# Side-chain replacements in a nanobody against a DUF5675 domain-containing protein

The surface covered by this nanobody lay mostly across β-strands of its target, a DUF5675 domain-containing protein, and extended onto a neighbouring loop. It mixed phenylalanines, valines and glycines with polar and charged residues. All structures and outcomes described here came from a structural model, so they are plausible predictions that no measurement has verified.

Target sequence: MIAKLTRGPSTDHGTFGVLRFGDASVFTTELPWRNNLQKRSCVPVGSYRCALTKSPRFGNVYLLANVPGRSHVLIHPANFAGDSALGWTTELEGCIAPCMRVGTMRNKAGVMQAAGIVSRPALNLLMAWANSEPFTLEITQ

Starting nanobody sequence: QLQLVESGGGLVQAGGSMRLSCAASRNIEFFELGWHRQAPGKQRELVAKIFTPFPYYADSVKGRFTISRDNTKNTVYLQMNSLKVEDTAVYYCAARDMDTLEDYWGQGTQVTVSS

Structure prediction before any mutation:
């Protein structure tokens, strides 16, 4: 089983892309590319084996294996993935968040920020397709 | 298969404005959309592109041109303000299917800016 993530441009408000699996497509939200810096960057392009894991915070989610220089890269729900060093809101530390739409939302500071919208339902589509089985995630740009 | 049809080109005086439209034959939600142009004797160059709400502009058009999209009408627009003679070119609508990485092009519309 293969899921394919095609990234759009990296911006200070996040990197937004399209994730395809089976006959479904959803959007994704990731941190900007910051040279694979821990907690600051989305992960490098490449092919990753994903296995089901249990997160205390998110329940059953998928973990990306063997990410160079990184650990605990999950696929989990989130809206914001801005560059926190520039003062933007983030809910990610390098993880991948499926979403049904990309748009803008008001962040905690009251400022409109680009965001993934309706994340949990998009994650549920991926989880149903994967059916607790391992899969390969191919990330390109 | 995706077909793209440009409209709105023509003749305009320098300093004027013009709006280009590009109608797509089906849903464009998961597409990156853009406008390119080719002046006589020059290579085709990117003018603007948009994925989701994030536009990108070539330096030569920043502040003068605005790209937008209406997914409910399967249409992408290029609003061109403060036009210069140097903007004279054939303008092409482009789309990239982010699912398949296939690229699609329209046939182009002529924009002529007279001094």
């Amino acid at each position: 089983m293969i899921a394919k993530l095609t990234r759009g441009p990296s911006t200070d408000h996040g990197t937004f892309g399209v994730l395809r699996f089976g006959d479904a497509s959803v959007f994704t939200t990731e941190l900007p590319w910051r040279n694979n810096l821990q907690k600051r960057s989305c992960v490098p392009v490449g092919s990753y084996r994903c296995a089901l894991t249990k997160s205390p915070r998110f329940g059953n989610v998928y973990l990306l294996a063997n990410v160079p220089g990184r650990s605990h890269v999950l696929i989990h729900p989130a809206n914001f993935a801005g560059d926190s060093a520039l003062g933007w809101t983030t809910e990610l530390e390098g993880c991948i968040a499926p979403c049904m739409r990309v748009g803008t939302m008001r962040n905690k500071a009251g400022v409109m920020q680009a965001a993934g919208i309706v994340s949990r339902p998009a994650l549920n589509l991926l989880m149903a397709w994967a059916n607790s089985e391992p899969f390969t995630l191919e990330i390109t740009q | 298969q995706l077909q793209l049809v440009e409209s709105g080109g023509g003749l305009v005086q320098a300093g004027g404005s013009m709006r280009l439209s590009c109608a797509a034959s089906r849903n464009i939600e998961f597409f990156e959309l853009g406008w390119h142009r080719q002046a006589p004797g020059k290579q085709r160059e990117l003018v603007a592109k948009i994925f989701t709400p994030f536009p990108y502009y070539a330096d030569s058009v920043k502040g003068r041109f605005t790209i937008s999209r209406d997914n409910t009408k399967n249409t992408v627009y290029l609003q061109m303000n403060s036009l210069k003679v140097e903007d004279t070119a054939v303008y092409y609508c482009a789309a990239r299917d982010m699912d398949t990485l296939e690229d699609y092009w329209g046939q182009g519309t002529q924009v002529t800016v007279s001094s």

Numbering runs sequentially along each chain and follows no antibody scheme. Residues belong to the binder unless assigned to the target. Each variant was compared with the parent sequence, meaning the best design up to that point.

## 1. F51Q and L101S

F51, in CDR2, lay against target G8, F16, G17, V18 and F27, while L101, in CDR3, rested on target T6. Under F51Q and L101S, predicted binding to the target was far worse.

The variant could not be placed reliably on the target. A polar amide probably suited the largely nonpolar patch beneath position 51 poorly, although the two replacements could not be judged separately.

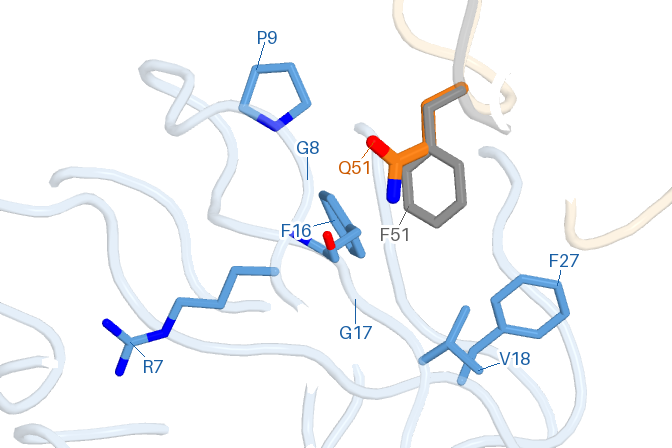
F51Q, overlaid on the parent's pose, with the old side chain gray, the new one orange, and target R7, G8, P9, F16, G17, V18 and F27 blue. Here and below, any dashes link polar atoms that lie close in one sampled model; some don't hold up in repeat predictions, and the text doesn't count them.

## 2. T52Q

T52, in CDR2, touched target F27 and V102. Compared with the parent sequence, T52Q produced looser predicted binding.

No dependable arrangement of the complex emerged. Glutamine may have been too long and polar to sit beside these two hydrophobic residues.

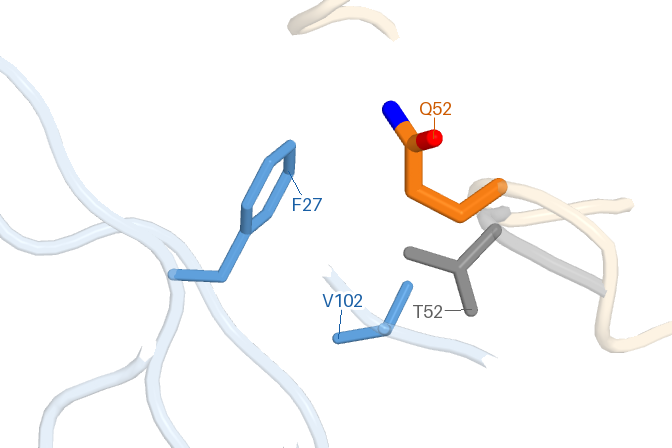
T52Q beside target F27 and V102.

## 3. M98R

M98, in CDR3, made a backbone hydrogen bond to target T6 and packed against target T6 and V18. In the model, M98R appeared to compromise binding.

The binder's position became uncertain. Arginine is long and flexible like methionine, but its charge was probably costly to bury against a valine.

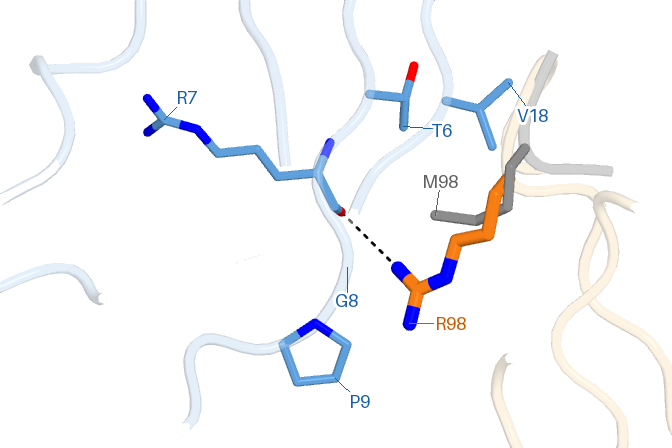
M98R with target T6, R7, G8, P9 and V18.

## 4. D99R

D99, in CDR3, lay against target R20, formed a backbone hydrogen bond to it, and also hydrogen-bonded to target S25. Under D99R, predicted binding was far better, and the replacement entered the parent sequence.

R99 kept the backbone bond to target R20 and rested against target S25 without the hydrogen bond. These contacts did not explain so large a gain. Charge alone would have suggested keeping aspartate near an arginine, a reminder that nearby opposite charges need not make the best pair.

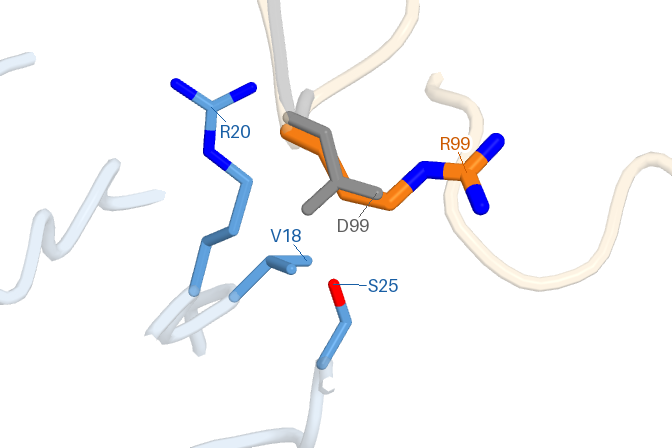
D99R with target V18, R20 and S25.

## 5. E32D and M98F

E32, in CDR1, only grazed target P9, while M98 sat on target T6 and V18. Together, E32D and M98F produced looser modelled binding than the parent sequence.

D32 had no consistent contact with the target. F98 kept methionine's contacts and added target G8, but L101 lost its hold on target T6. The rigid ring may have disturbed CDR3, though the shorter acid at position 32 could also have contributed.

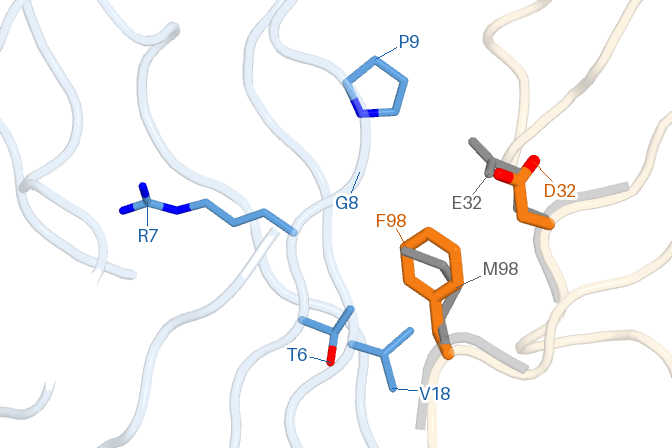
M98F and E32D with target T6, R7, G8, P9 and V18.

## 6. M98S

M98, with its backbone bond to target T6 and its packing on target T6 and V18, was next replaced by serine. In the prediction, M98S appeared to compromise binding severely.

S98 hardly reached either residue. Elsewhere, F51 lost target G8 and G17, and F54 lost target H13, although P53 gained target G103. Methionine's nonpolar length therefore seemed to help seat CDR2 as well as its own loop.

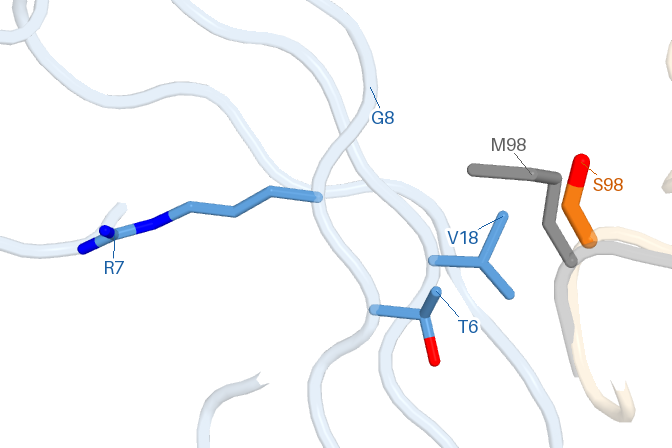
M98S with target T6, R7, G8 and V18.

## 7. F30S

F30, in CDR1, spread across target V18, S25, V26 and F27. Under F30S, computed binding was far worse.

The model found no trustworthy placement for the binder. A small hydroxyl side chain presumably could not cover the strand surface that the phenyl ring had shielded from water.

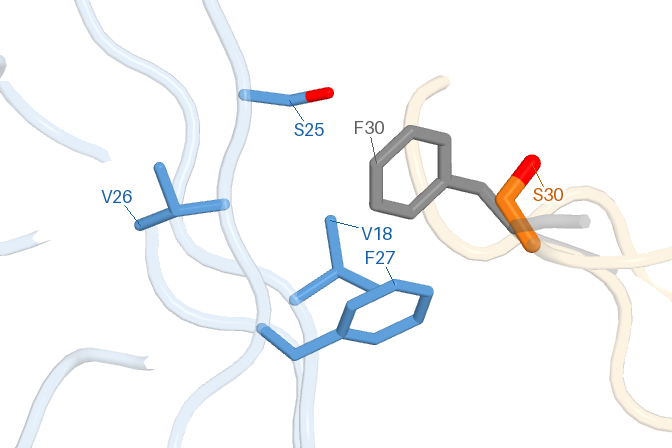
F30S with target V18, S25, V26 and F27.

## 8. F51P

F51 covered target G8, F16, G17, V18 and F27. Relative to the parent sequence, F51P produced much looser predicted binding.

The geometry of the complex was left in doubt. Proline is nonpolar, but it has little reach and restricts the backbone, and either property could have harmed the fit of CDR2.

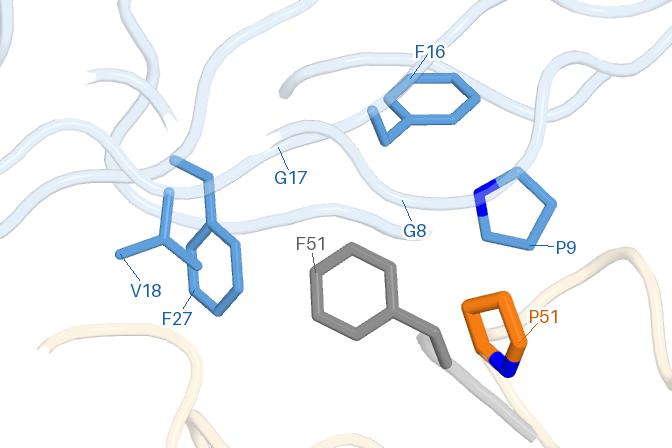
F51P, overlaid on the parent's pose, with target G8, P9, F16, G17, V18 and F27.

## 9. F54V and L101V

In the parent sequence, F54 of CDR2 touched target T11, H13 and A114, and L101 touched target T6. In the model, F54V with L101V appeared to boost binding, and both were carried forward.

V54 retained target T11 and H13, while V101 only brushed target T6. Neighbouring P53 gained target G103 and T104. Smaller side chains may have let CDR2 settle against that strand, but neither replacement could be credited alone.

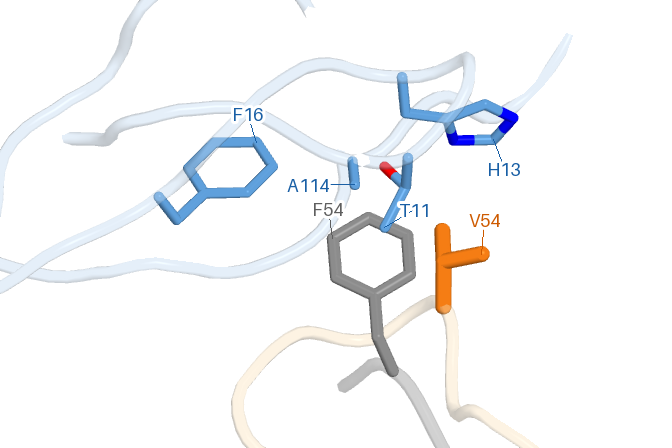
F54V with target T11, H13, F16 and A114.

## 10. P53I

P53, in CDR2, now rested on target G103, T104 and A114. Under P53I, predicted binding was better, and I53 joined the parent sequence.

I53 packed against target V102, G103 and A114. Alongside it, T52 gained target F27, and V54 exchanged target T11 for target F16. The branched side chain, perhaps helped by a freer backbone, seemed to bring the loop onto more hydrophobic partners.

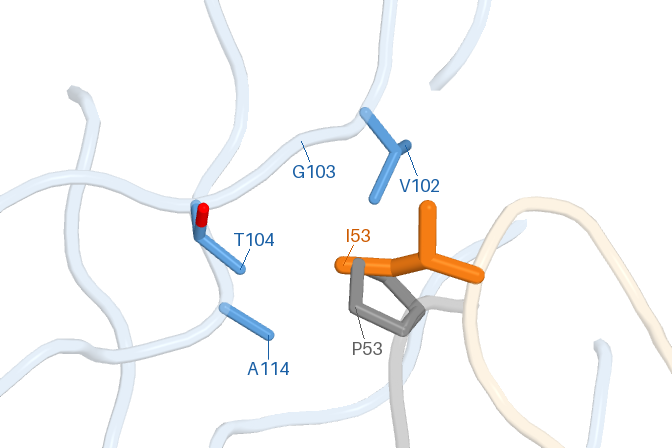
P53I with target V102, G103, T104 and A114.

## 11. F30V

The ring of F30 spanned target V18, S25, V26 and F27. Compared with the parent sequence, F30V produced looser computed binding.

V30 made only glancing contact with target V18 and F27, while V54 regained target T11. Valine preserved the nonpolar character of the position but was probably too short to span the patch.

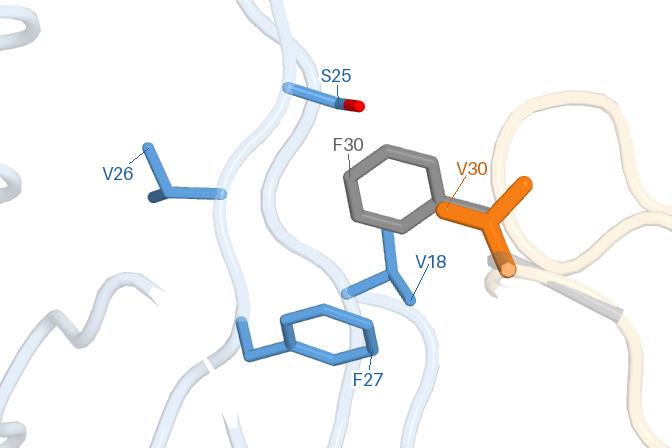
F30V with target V18, S25, V26 and F27.

## 12. E29M

E29, in CDR1, leaned on target F27. In the prediction, E29M appeared to be roughly neutral, and the parent sequence kept glutamate.

M29 touched the same target residue. The contact may have needed only the aliphatic stretch that both side chains share, with the terminal group mattering little.

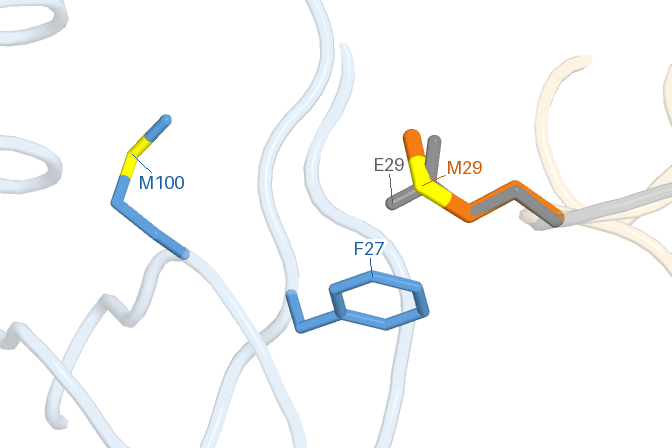
E29M with target F27 and M100.

## 13. F30M and M98N

F30 covered target V18, S25, V26 and F27, and M98 met target T6 and V18. Under F30M and M98N, modelled binding was far worse.

Both new residues kept their predecessors' partners, including the backbone bond to target T6, and V54 added target T11. The contacts thus did not explain the loss. Removing a flat ring, placing an amide against target V18, or both may have lowered the quality of the packing.

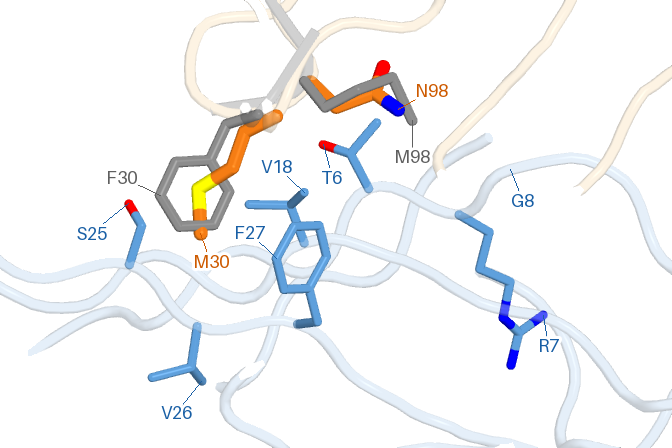
F30M and M98N with target T6, R7, G8, V18, S25, V26 and F27.

## 14. K49R and F51D

K49, in CDR2, scarcely reached target P9, whereas F51 lay on target G8, F16, G17, V18 and F27. Against the parent sequence, K49R with F51D produced much looser predicted binding.

No reliable complex was obtained. Burying a carboxylate on a nonpolar patch was a likelier cause than the conservative lysine replacement, although the pair did not isolate it.

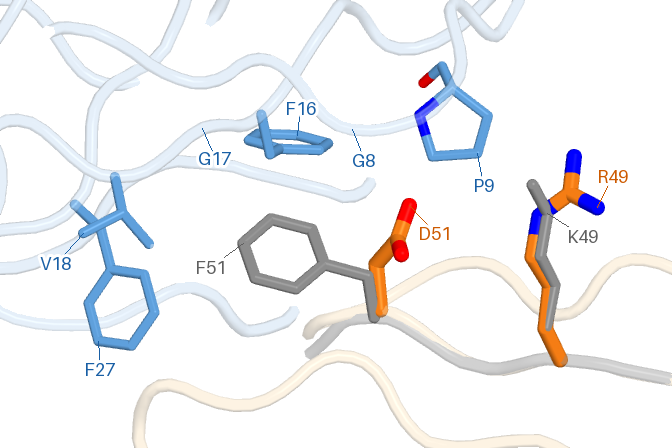
F51D and K49R, overlaid on the parent's pose, with target G8, P9, F16, G17, V18 and F27.

## 15. F51N

F51 alone was replaced, removing its ring from the patch around target F16, G17 and V18. In the model, F51N appeared to compromise binding severely.

The binder had no well-defined position. Asparagine would give up hydrogen bonds to water on entering this site, and it probably found few substitutes there.

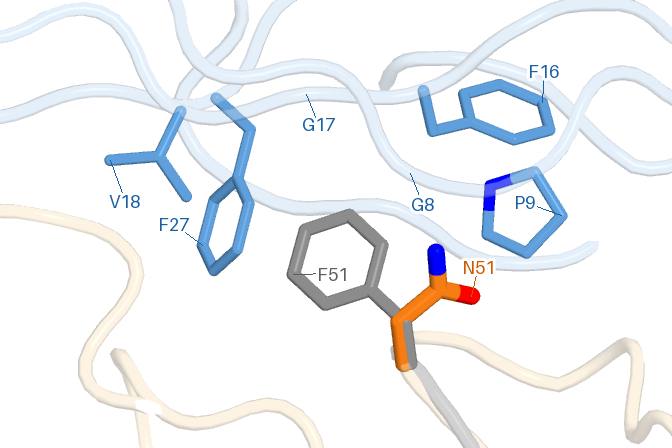
F51N, overlaid on the parent's pose, with target G8, P9, F16, G17, V18 and F27.

## 16. F51T

Threonine, a β-branched residue, took the place of F51 over the same glycines and hydrophobic residues of the target. Under F51T, predicted binding was far worse.

The placement was again too uncertain to assign contacts. One methyl group, accompanied by a hydroxyl, probably offered too little nonpolar surface.

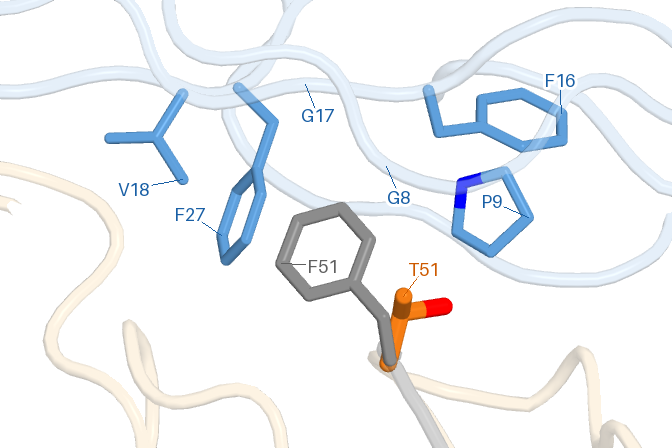
F51T, overlaid on the parent's pose, with target G8, P9, F16, G17, V18 and F27.

## 17. F51I

Isoleucine, also β-branched, replaced F51 at its seat on target G8, F16, G17, V18 and F27. F51I produced predicted binding about equivalent to that of the parent sequence, which retained phenylalanine.

I51 packed only against target F16 and G17, and I53 lost target A114. However, K49 and Y56 gained target P9, and M98 gained target R7. A bulky hydrophobic side chain apparently sufficed without being aromatic, perhaps because these shifts offset its narrower footprint.

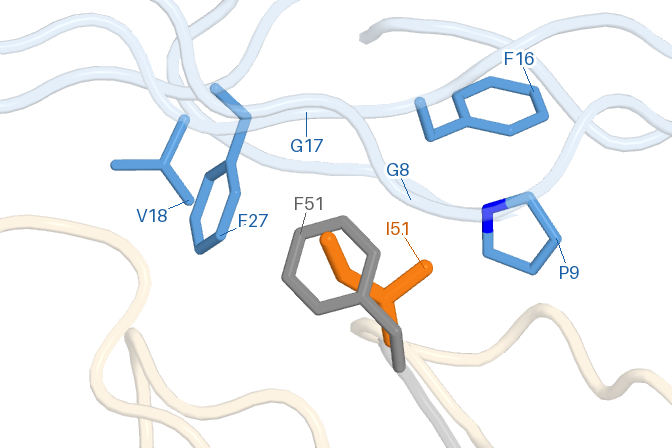
F51I with target G8, P9, F16, G17, V18 and F27.

## 18. F30D

F30, lying across target V18, S25, V26 and F27, was replaced by aspartate. In the prediction, F30D appeared to compromise binding severely.

D30 merely skimmed target F27, and E29 lost its contact with that residue. K49 and Y56 gained target P9 and V54 gained target T11, but these loop contacts did not compensate. A short, charged side chain probably could not hold CDR1 on the hydrophobic strand surface.

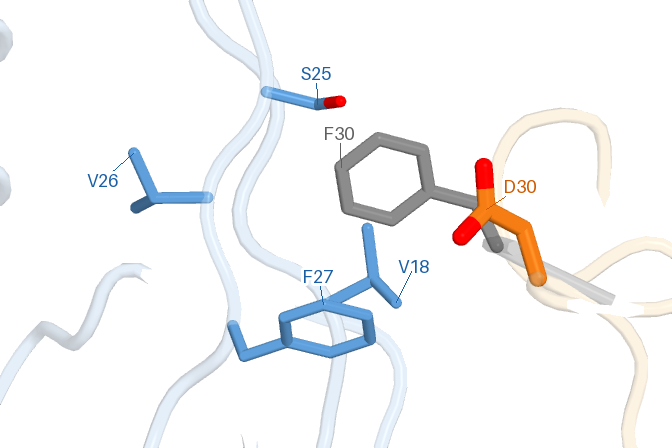
F30D with target V18, S25, V26 and F27.

## The best design and what the target wants

The best design was variant 10, which carried P53I, F54V, D99R and L101V. Its predicted binding was far better than that of the starting nanobody, and its interface was modelled with confidence.

Final nanobody sequence: QLQLVESGGGLVQAGGSMRLSCAASRNIEFFELGWHRQAPGKQRELVAKIFTIVPYYADSVKGRFTISRDNTKNTVYLQMNSLKVEDTAVYYCAARDMRTVEDYWGQGTQVTVSS

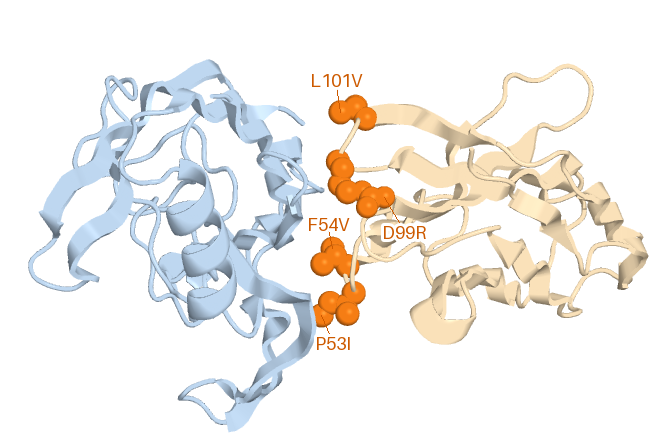
The whole final complex, with the target pale blue, the binder pale orange and the side chains that differ from the start as orange spheres.

The predictions favored a hydrophobic core in which binder positions 30, 51 and 98, one from each CDR, converged on target V18. Position 30 did best with phenylalanine. Position 51 needed nonpolar bulk, from phenylalanine or isoleucine. Position 98 did best with methionine, which combined flexible packing with a backbone hydrogen bond to target T6.

Around this core, the predictions strongly favored arginine over aspartate at position 99, near target R20 and S25. They also favored threonine over glutamine at 52, isoleucine over proline at 53, and valines at 54 and 101 when introduced as a pair. Position 29 accepted glutamate or methionine.

The replacements to avoid were small, polar or charged residues at the three core positions, along with proline at 51. In the model, touching the same target residues was not enough: the side chains also needed a size and polarity suited to the surface beneath them.